Mutating a minibinder against Dead end protein homolog 1

The target is the RRM domain of mouse Dead end protein homolog 1.

Target sequence: CELTVDGLPLSLNRRALLLALQPFGPCLQETLLLPSPGSAPSQIALLKFSTHRAAAMAKKALVEGQSRLCGEQVAVEWLKP

Starting binder: SSSSLLSVRFLAKLIQYRAKKYGSFKEMIKSLRSKEQKNVLKDNLREFREELSDEELTRQLREAGLPEEDIEILMKVVNEPD

Predicted starting complex, target first:
């Protein structure tokens, strides 16, 4: 029930990310951000949801609405061990 | 709170994920060239730093499977002065 969101701007803090994810808030258990120093400095978020359905819905919405989060493309993937 | 242990495992998962994607966590840290990038990292880790002693955080990271090298680097970043 975990997603990674890569490509988030460094200016985005945890509160702003949670506001952007407000529609999924009841199912979102944890959010953590770390810097991602790729070719353009960015952050990666790890999102934990209570159910796989909630995570799948959030993934679809993030892919469809990625410009709302940062104005840049983000990569949303299932966290794999 | 009751989710603190899960949060450390979550942190360890993300660090290992990032390390695999960028070659190593050491290299990711080296690429943080500005004080702003370092401060973003410190701010994101502040919750763990304020809830757990260095010994307890180290122990939980080790239990979560984070390599000793990565733990050492993380603890140096967490403890750097502003």
């Amino acid at each position: 029930c975990e997603l990674t969101v890569d490509g988030l701007p460094l200016s985005l803090n945890r509160r702003a990310l949670l506001l952007a994810l407000q529609p999924f808030g009841p199912c979102l258990q944890e959010t953590l951000l770390l810097p991602s120093p790729g070719s353009a400095p960015s952050q990666i978020a790890l999102l934990k949801f209570s159910t796989h359905r909630a995570a799948a819905m959030a993934k679809k919405a993030l892919v469809e609405g990625q410009s709302r989060l940062c104005g840049e493309q983000v990569a949303v993937e299932w966290l794999k061990p | 709170s009751s989710s603190s242990l899960l949060s450390v495992r979550f942190l360890a998962k993300l660090i290992q994920y990032r390390a695999k994607k960028y070659g190593s966590f050491k290299e990711m840290i080296k690429s943080l060239r500005s004080k702003e990038q370092k401060n973003v990292l410190k701010d994101n880790l502040r919750e763990f730093r304020e809830e757990l002693s260095d010994e307890e955080l180290t122990r939980q990271l080790r239990e979560a499977g984070l390599p000793e090298e990565d733990i050492e680097i993380l603890m140096k970043v967490v403890n750097e002065p502003d």

All structures and binding outcomes here are computed predictions, and none has been measured.

The first step is Leu11Tyr, in the binder's first helix, where the leucine rests against target Leu32. The prediction flags a large possible gain in affinity, and this variant becomes the parent. The tyrosine touches target Leu32, Leu33 and Leu34 and hydrogen bonds to the Leu33 backbone, while binder Ile15, Arg18 and Met28 gain contact with Leu34. A ring with a polar tip probably suits a strand offering both greasy side chains and a free backbone group.

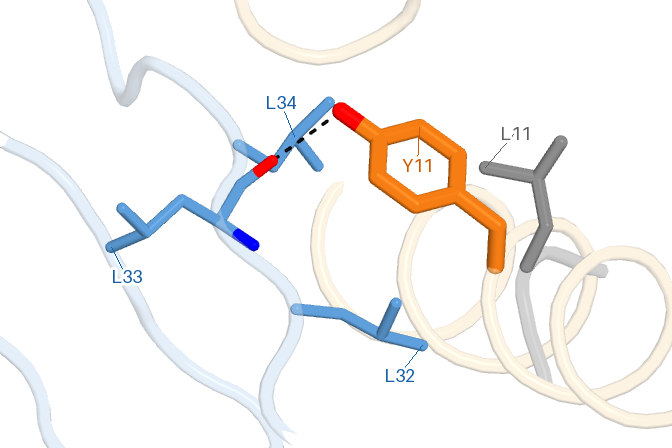
Leu11Tyr beside target Leu32, Leu33 and Leu34, with the old side chain in gray, the new one in orange and target residues in blue. Only one of the repeated predictions is pictured each time, with dashes for its possible hydrogen bonds; the text follows the consensus of the predictions, so the two can differ.

Next, Ser7Leu replaces a first-helix serine that hydrogen bonds to target Glu30. The takeaway is that predicted binding deteriorates sharply, so the serine stays. The complex can no longer be modelled with confidence. Leucine cannot make the hydrogen bond and may crowd the carboxylate.

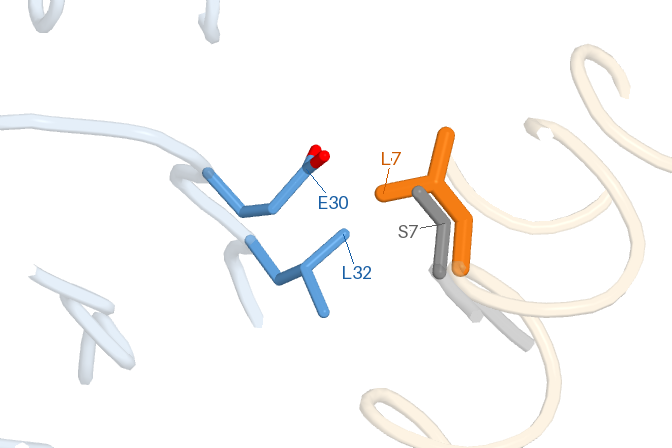
Ser7Leu with target Glu30 and Leu32.

Ser7Phe puts an aromatic ring in place of the same partner of target Glu30. With this mutation, predicted affinity falls steeply, and the parent stands. Again no reliable binding arrangement emerges. Both replacements are larger and nonpolar, so either bulk or the missing hydroxyl could be responsible.

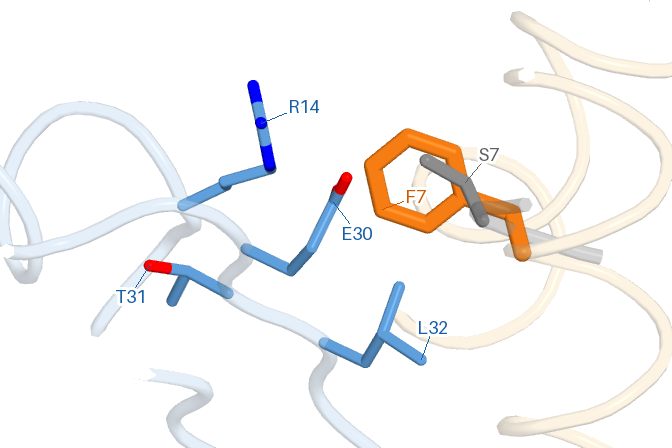
Ser7Phe with target Arg14, Glu30, Thr31 and Leu32.

Lys21Ser shortens a first-helix lysine that pairs with target Asp6 in the starting design but has no consistent partner in the parent. The variant's modelled engagement likely fades a great deal, and the lysine is kept. Serine finds no partner either, so the contacts do not explain the loss. Lysine may contribute longer-range attraction or help stabilize the helix.

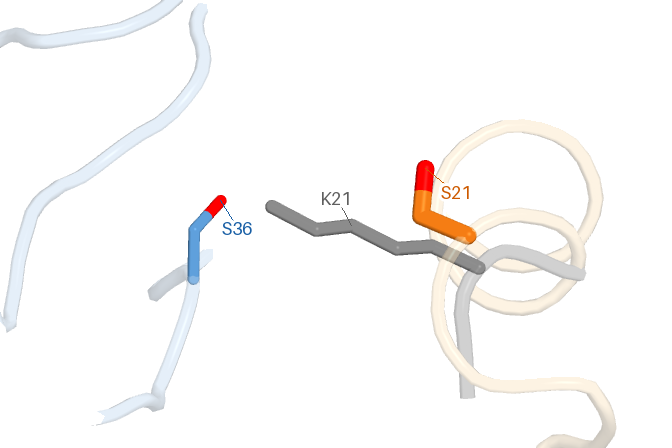
Lys21Ser near target Ser36.

Phe10Leu changes a first-helix ring lying against target Glu2 and Lys48. The prediction flags a possible affinity gain, and the mutation joins Tyr11 in the new parent. Leucine keeps those contacts and adds target Glu30. A smaller, more flexible side chain may settle more easily along the carbon stems of these charged residues.

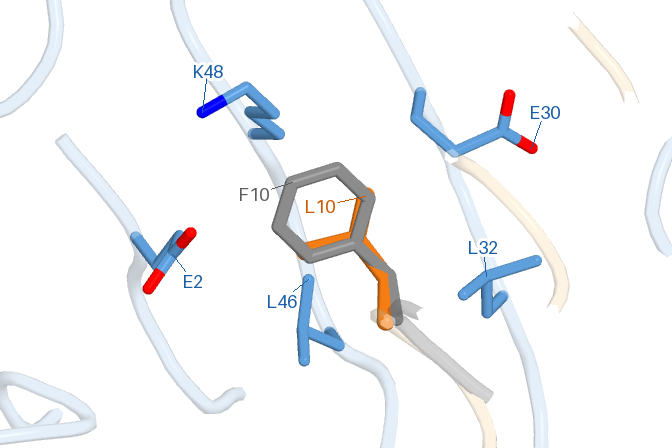
Phe10Leu with target Glu2, Glu30, Leu32, Leu46 and Lys48.

Arg18Asn alters a first-helix residue that forms a salt bridge with target Asp6, hydrogen bonds to Ser36 and touches Leu34 and Ile44. Here predicted binding holds about steady, and the parent is unchanged. Asparagine keeps everything except the salt bridge, which binder Lys21 takes over. That handover plausibly makes up for the missing arginine.

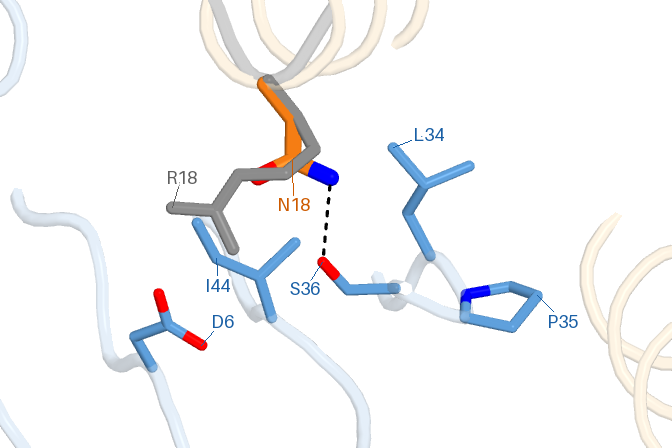
Arg18Asn with target Asp6, Leu34, Ser36 and Ile44.

Phe48Tyr adds a hydroxyl to a ring in the binder's third helix that only grazes target Leu32. Through this change, predicted affinity falls, so phenylalanine remains. The tyrosine brushes target Glu30 and Leu32, and binder Val40 loses touch with target Gln43. The hydroxyl gains no hydrogen bond to the target and may nudge the helix out of place.

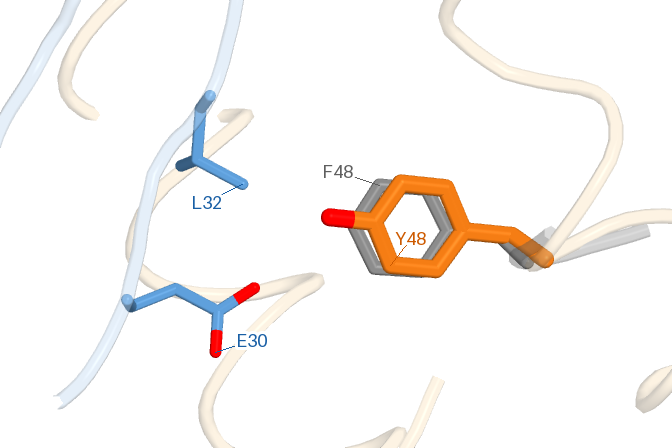
Phe48Tyr with target Glu30 and Leu32.

Leu14Val shrinks a first-helix residue nestled among target Leu32, Leu34, Ile44, Ala45 and Leu46. This variant's engagement is expected to weaken, and it is set aside. Valine reaches only Leu46, and binder Tyr22 loses its hydrogen bond to target Ser36. The shorter side chain apparently leaves this hydrophobic patch underfilled.

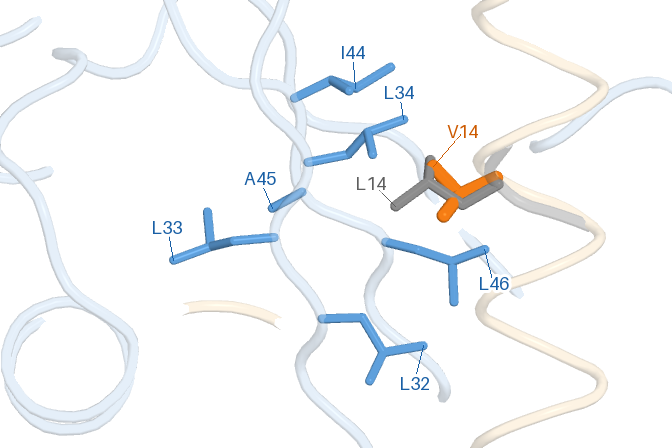
Leu14Val with target Leu32, Leu34, Ile44, Ala45 and Leu46.

Leu14Trp places a much larger side chain on that same hydrophobic patch. The prediction flags a large possible loss of affinity, and leucine stays. The model gives no trustworthy placement of the binder, perhaps because the indole cannot fit. Taken with valine, this suggests that size matters as well as hydrophobicity.

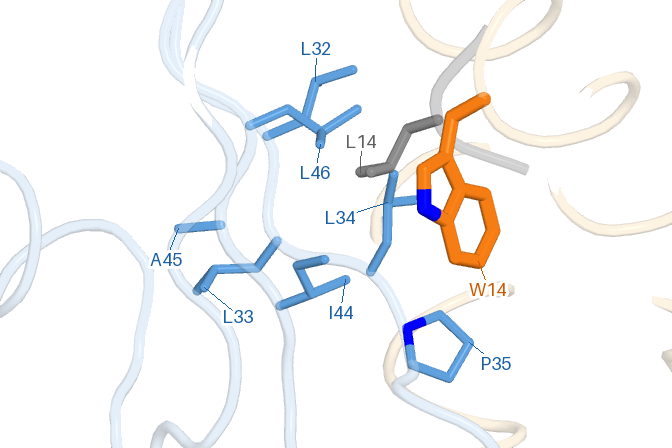
Leu14Trp with target Leu32, Leu34, Ile44 and Leu46.

Tyr11Leu restores the original residue, removing the tyrosine that spans target Leu32 to Leu34 and bonds to the Leu33 backbone. The upshot is that predicted binding deteriorates greatly, so Tyr11 is retained. Leucine touches only Leu34, and binder Ile15 and Met28 lose their hold on that residue. The tyrosine seems to help seat its neighbors too.

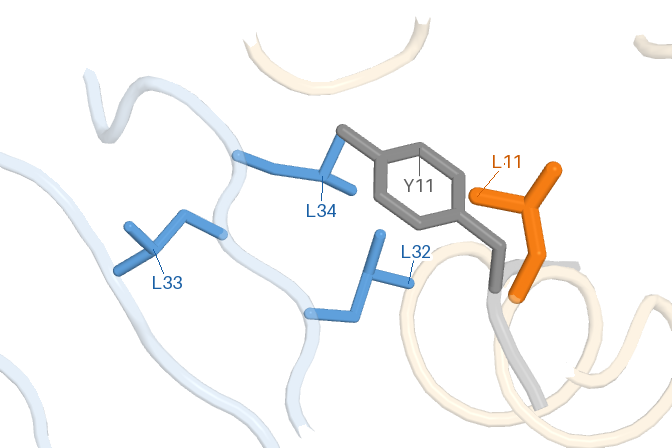
Tyr11Leu with target Leu32, Leu33 and Leu34.

Val40Glu puts a charge in the third helix, where valine sits against target Pro35 and Gln43. With this mutation, computed affinity falls, and the parent is kept. Glutamate only skims target Leu10, Leu33 and Gln43, while binder Tyr11 and Asn44 stop packing against Leu33. A carboxylate probably fits poorly in these largely nonpolar surroundings.

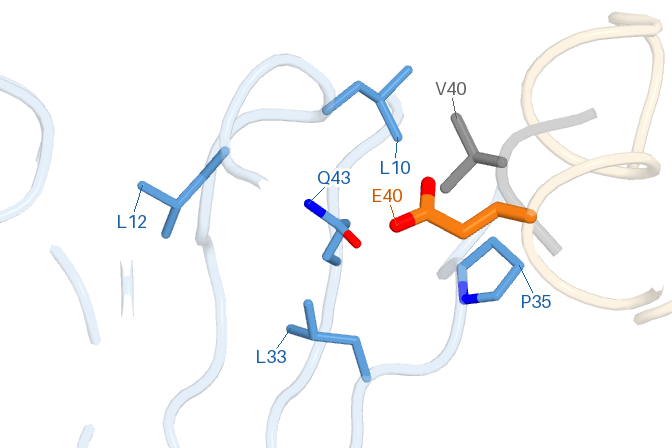
Val40Glu with target Leu10, Leu33, Pro35 and Gln43.

Tyr11Phe removes just the hydroxyl from the residue that covers target Leu32 to Leu34 and bonds to the Leu33 backbone. Modelled engagement likely fades markedly, and tyrosine stays. Like leucine, phenylalanine touches only Leu34, and binder Asn44 loses its hydrogen bond to target Gln43. A ring alone thus appears insufficient, with the hydroxyl probably anchoring it to the strand.

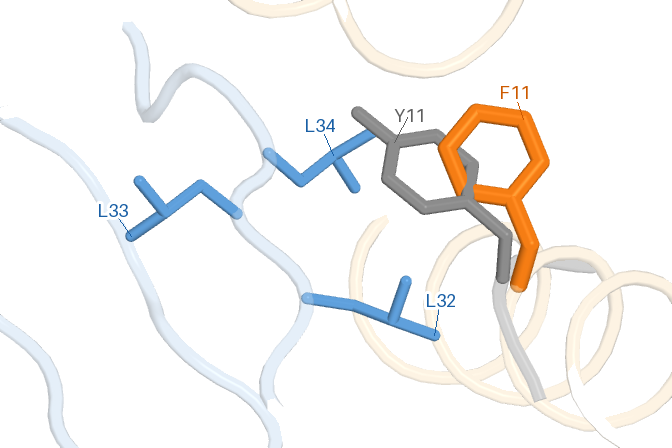
Tyr11Phe with target Leu32, Leu33 and Leu34.

Tyr22Arg changes a first-helix tyrosine that lies on target Pro37 and hydrogen bonds to its backbone and to Ser36. The prediction flags a possible affinity loss, so the mutation is dropped. Arginine gives up those contacts for a salt bridge with target Asp6, and binder Lys21 pairs with target Glu77. Exposed ion pairs may be poor compensation for a ring fitted against proline.

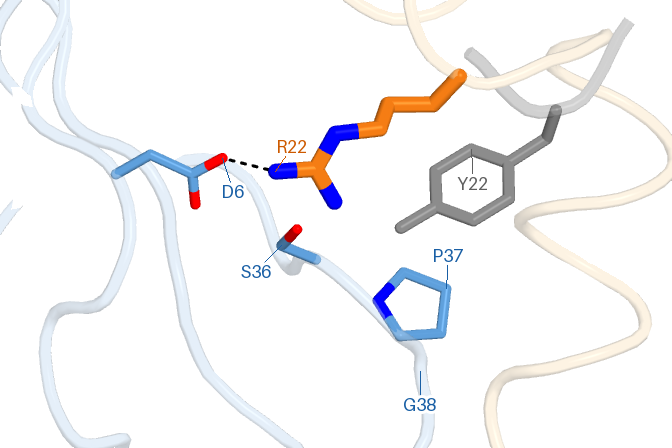
Tyr22Arg with target Asp6, Ser36 and Pro37.

Leu14Glu swaps the leucine amid target Leu32, Leu34, Ile44, Ala45 and Leu46 for an acid. The takeaway is that predicted binding deteriorates severely, and the parent stands. Glutamate reaches only Leu34 and Leu46, and binder Lys13 loses its salt bridge with target Glu2. Stripping water from a charge is costly, which likely explains why this patch disfavors it.

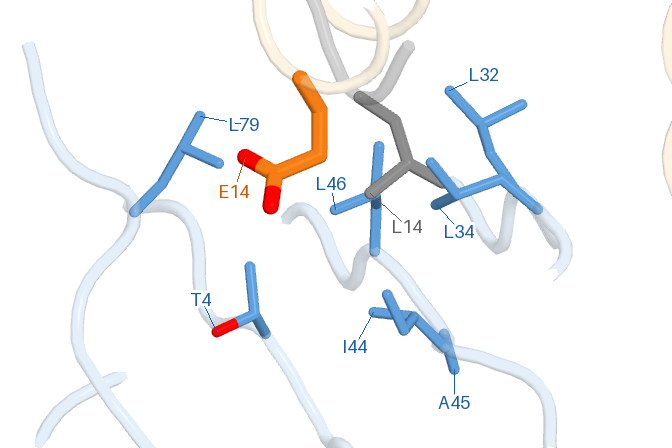
Leu14Glu with target Leu32, Leu34, Ile44 and Leu46.

Asn39Arg modifies a third-helix residue with no lasting target contact. Predicted affinity stays about level, and the mutation is not carried forward. Arginine finds no partner either, and although binder Val40 loses contact with target Gln43, position 39 seems to lie outside the interface.

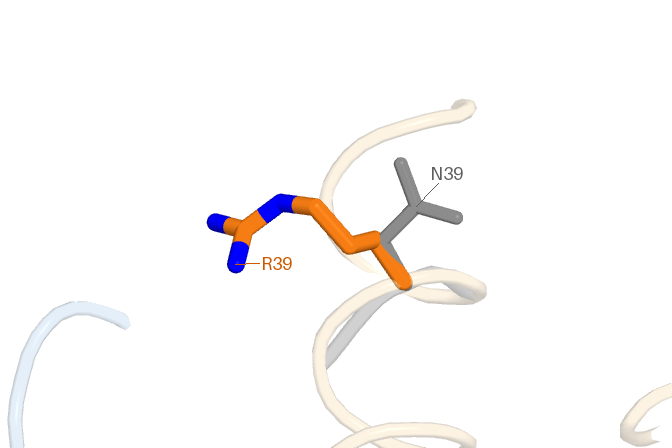
Asn39Arg, with no target residue close enough to draw.

Ser31Gly removes a side chain in the binder's second helix that touches target Pro37. The variant's engagement is predicted to intensify, and it becomes the parent. Glycine makes only glancing contact with Pro37, and binder Tyr22 loses its hydrogen bond to target Ser36. These contacts do not account for the gain, though extra room or backbone freedom might.

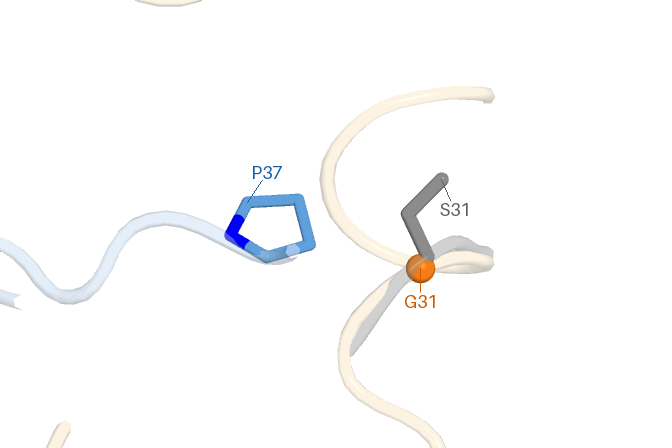
Ser31Gly beside target Pro37.

Leu32Asn changes the binder's own Leu32, a loop residue resting on target Pro35 and Pro37. The prediction flags a large possible affinity loss, and leucine is kept. Asparagine has no stable target contact, and binder Gln37 parts from target Pro41. A short polar amide is probably a poor cover for nonpolar proline rings.

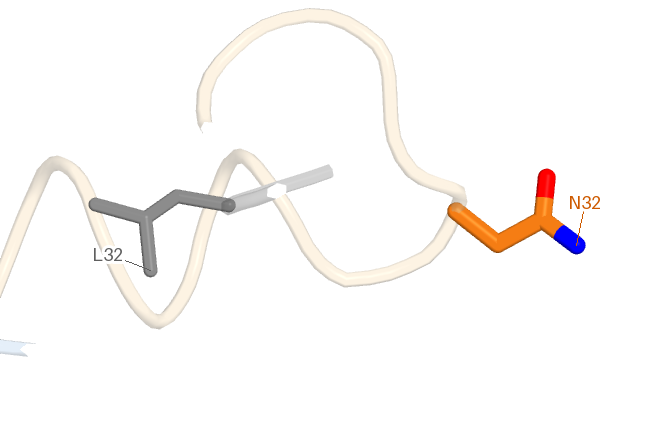
Leu32Asn, with the old binder overlaid on the new pose and no target residue close enough to draw.

The best design overall carries Phe10Leu + Leu11Tyr + Ser31Gly. It is predicted to bind far better than the start, with a confidently modelled interface.

Final binder: SSSSLLSVRLYAKLIQYRAKKYGSFKEMIKGLRSKEQKNVLKDNLREFREELSDEELTRQLREAGLPEEDIEILMKVVNEPD

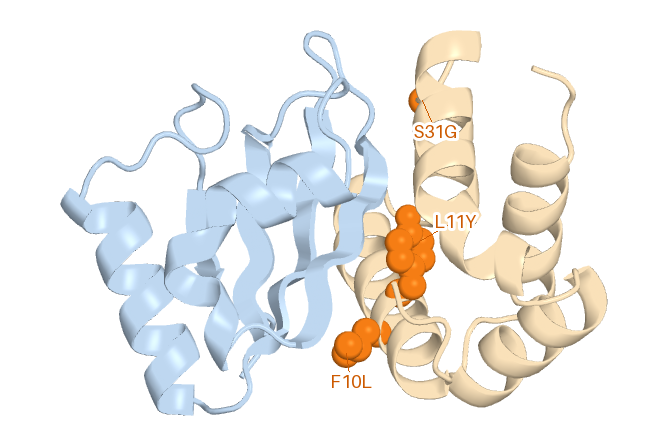
The whole final complex, with the target in pale blue, the binder in pale orange and the side chains that differ from the start as orange spheres.

The predictions favor a binder whose first helix covers the target's hydrophobic strands. Binder position 14 needs a medium-sized nonpolar side chain, leucine, against target Leu32, Leu34, Ile44 and Leu46. Position 11 needs tyrosine, which combines packing with a hydrogen bond to the target's Leu33 backbone. Beside them, the models prefer a small polar serine at position 7, facing target Glu30, and leucine over phenylalanine at position 10.

Around target Pro35 and Pro37, they favor binder Tyr22, Leu32 and Val40, with glycine at position 31. Binder Lys21 is worth keeping despite its lack of a steady partner, whereas positions 18 and 39 tolerate the replacements tried. The predictions argue against bulky nonpolar residues at binder position 7, a smaller, larger or acidic residue at 14, losing the hydroxyl at 11 or adding one at 48, and trading the packing at 22, 32 or 40 for polar or charged side chains.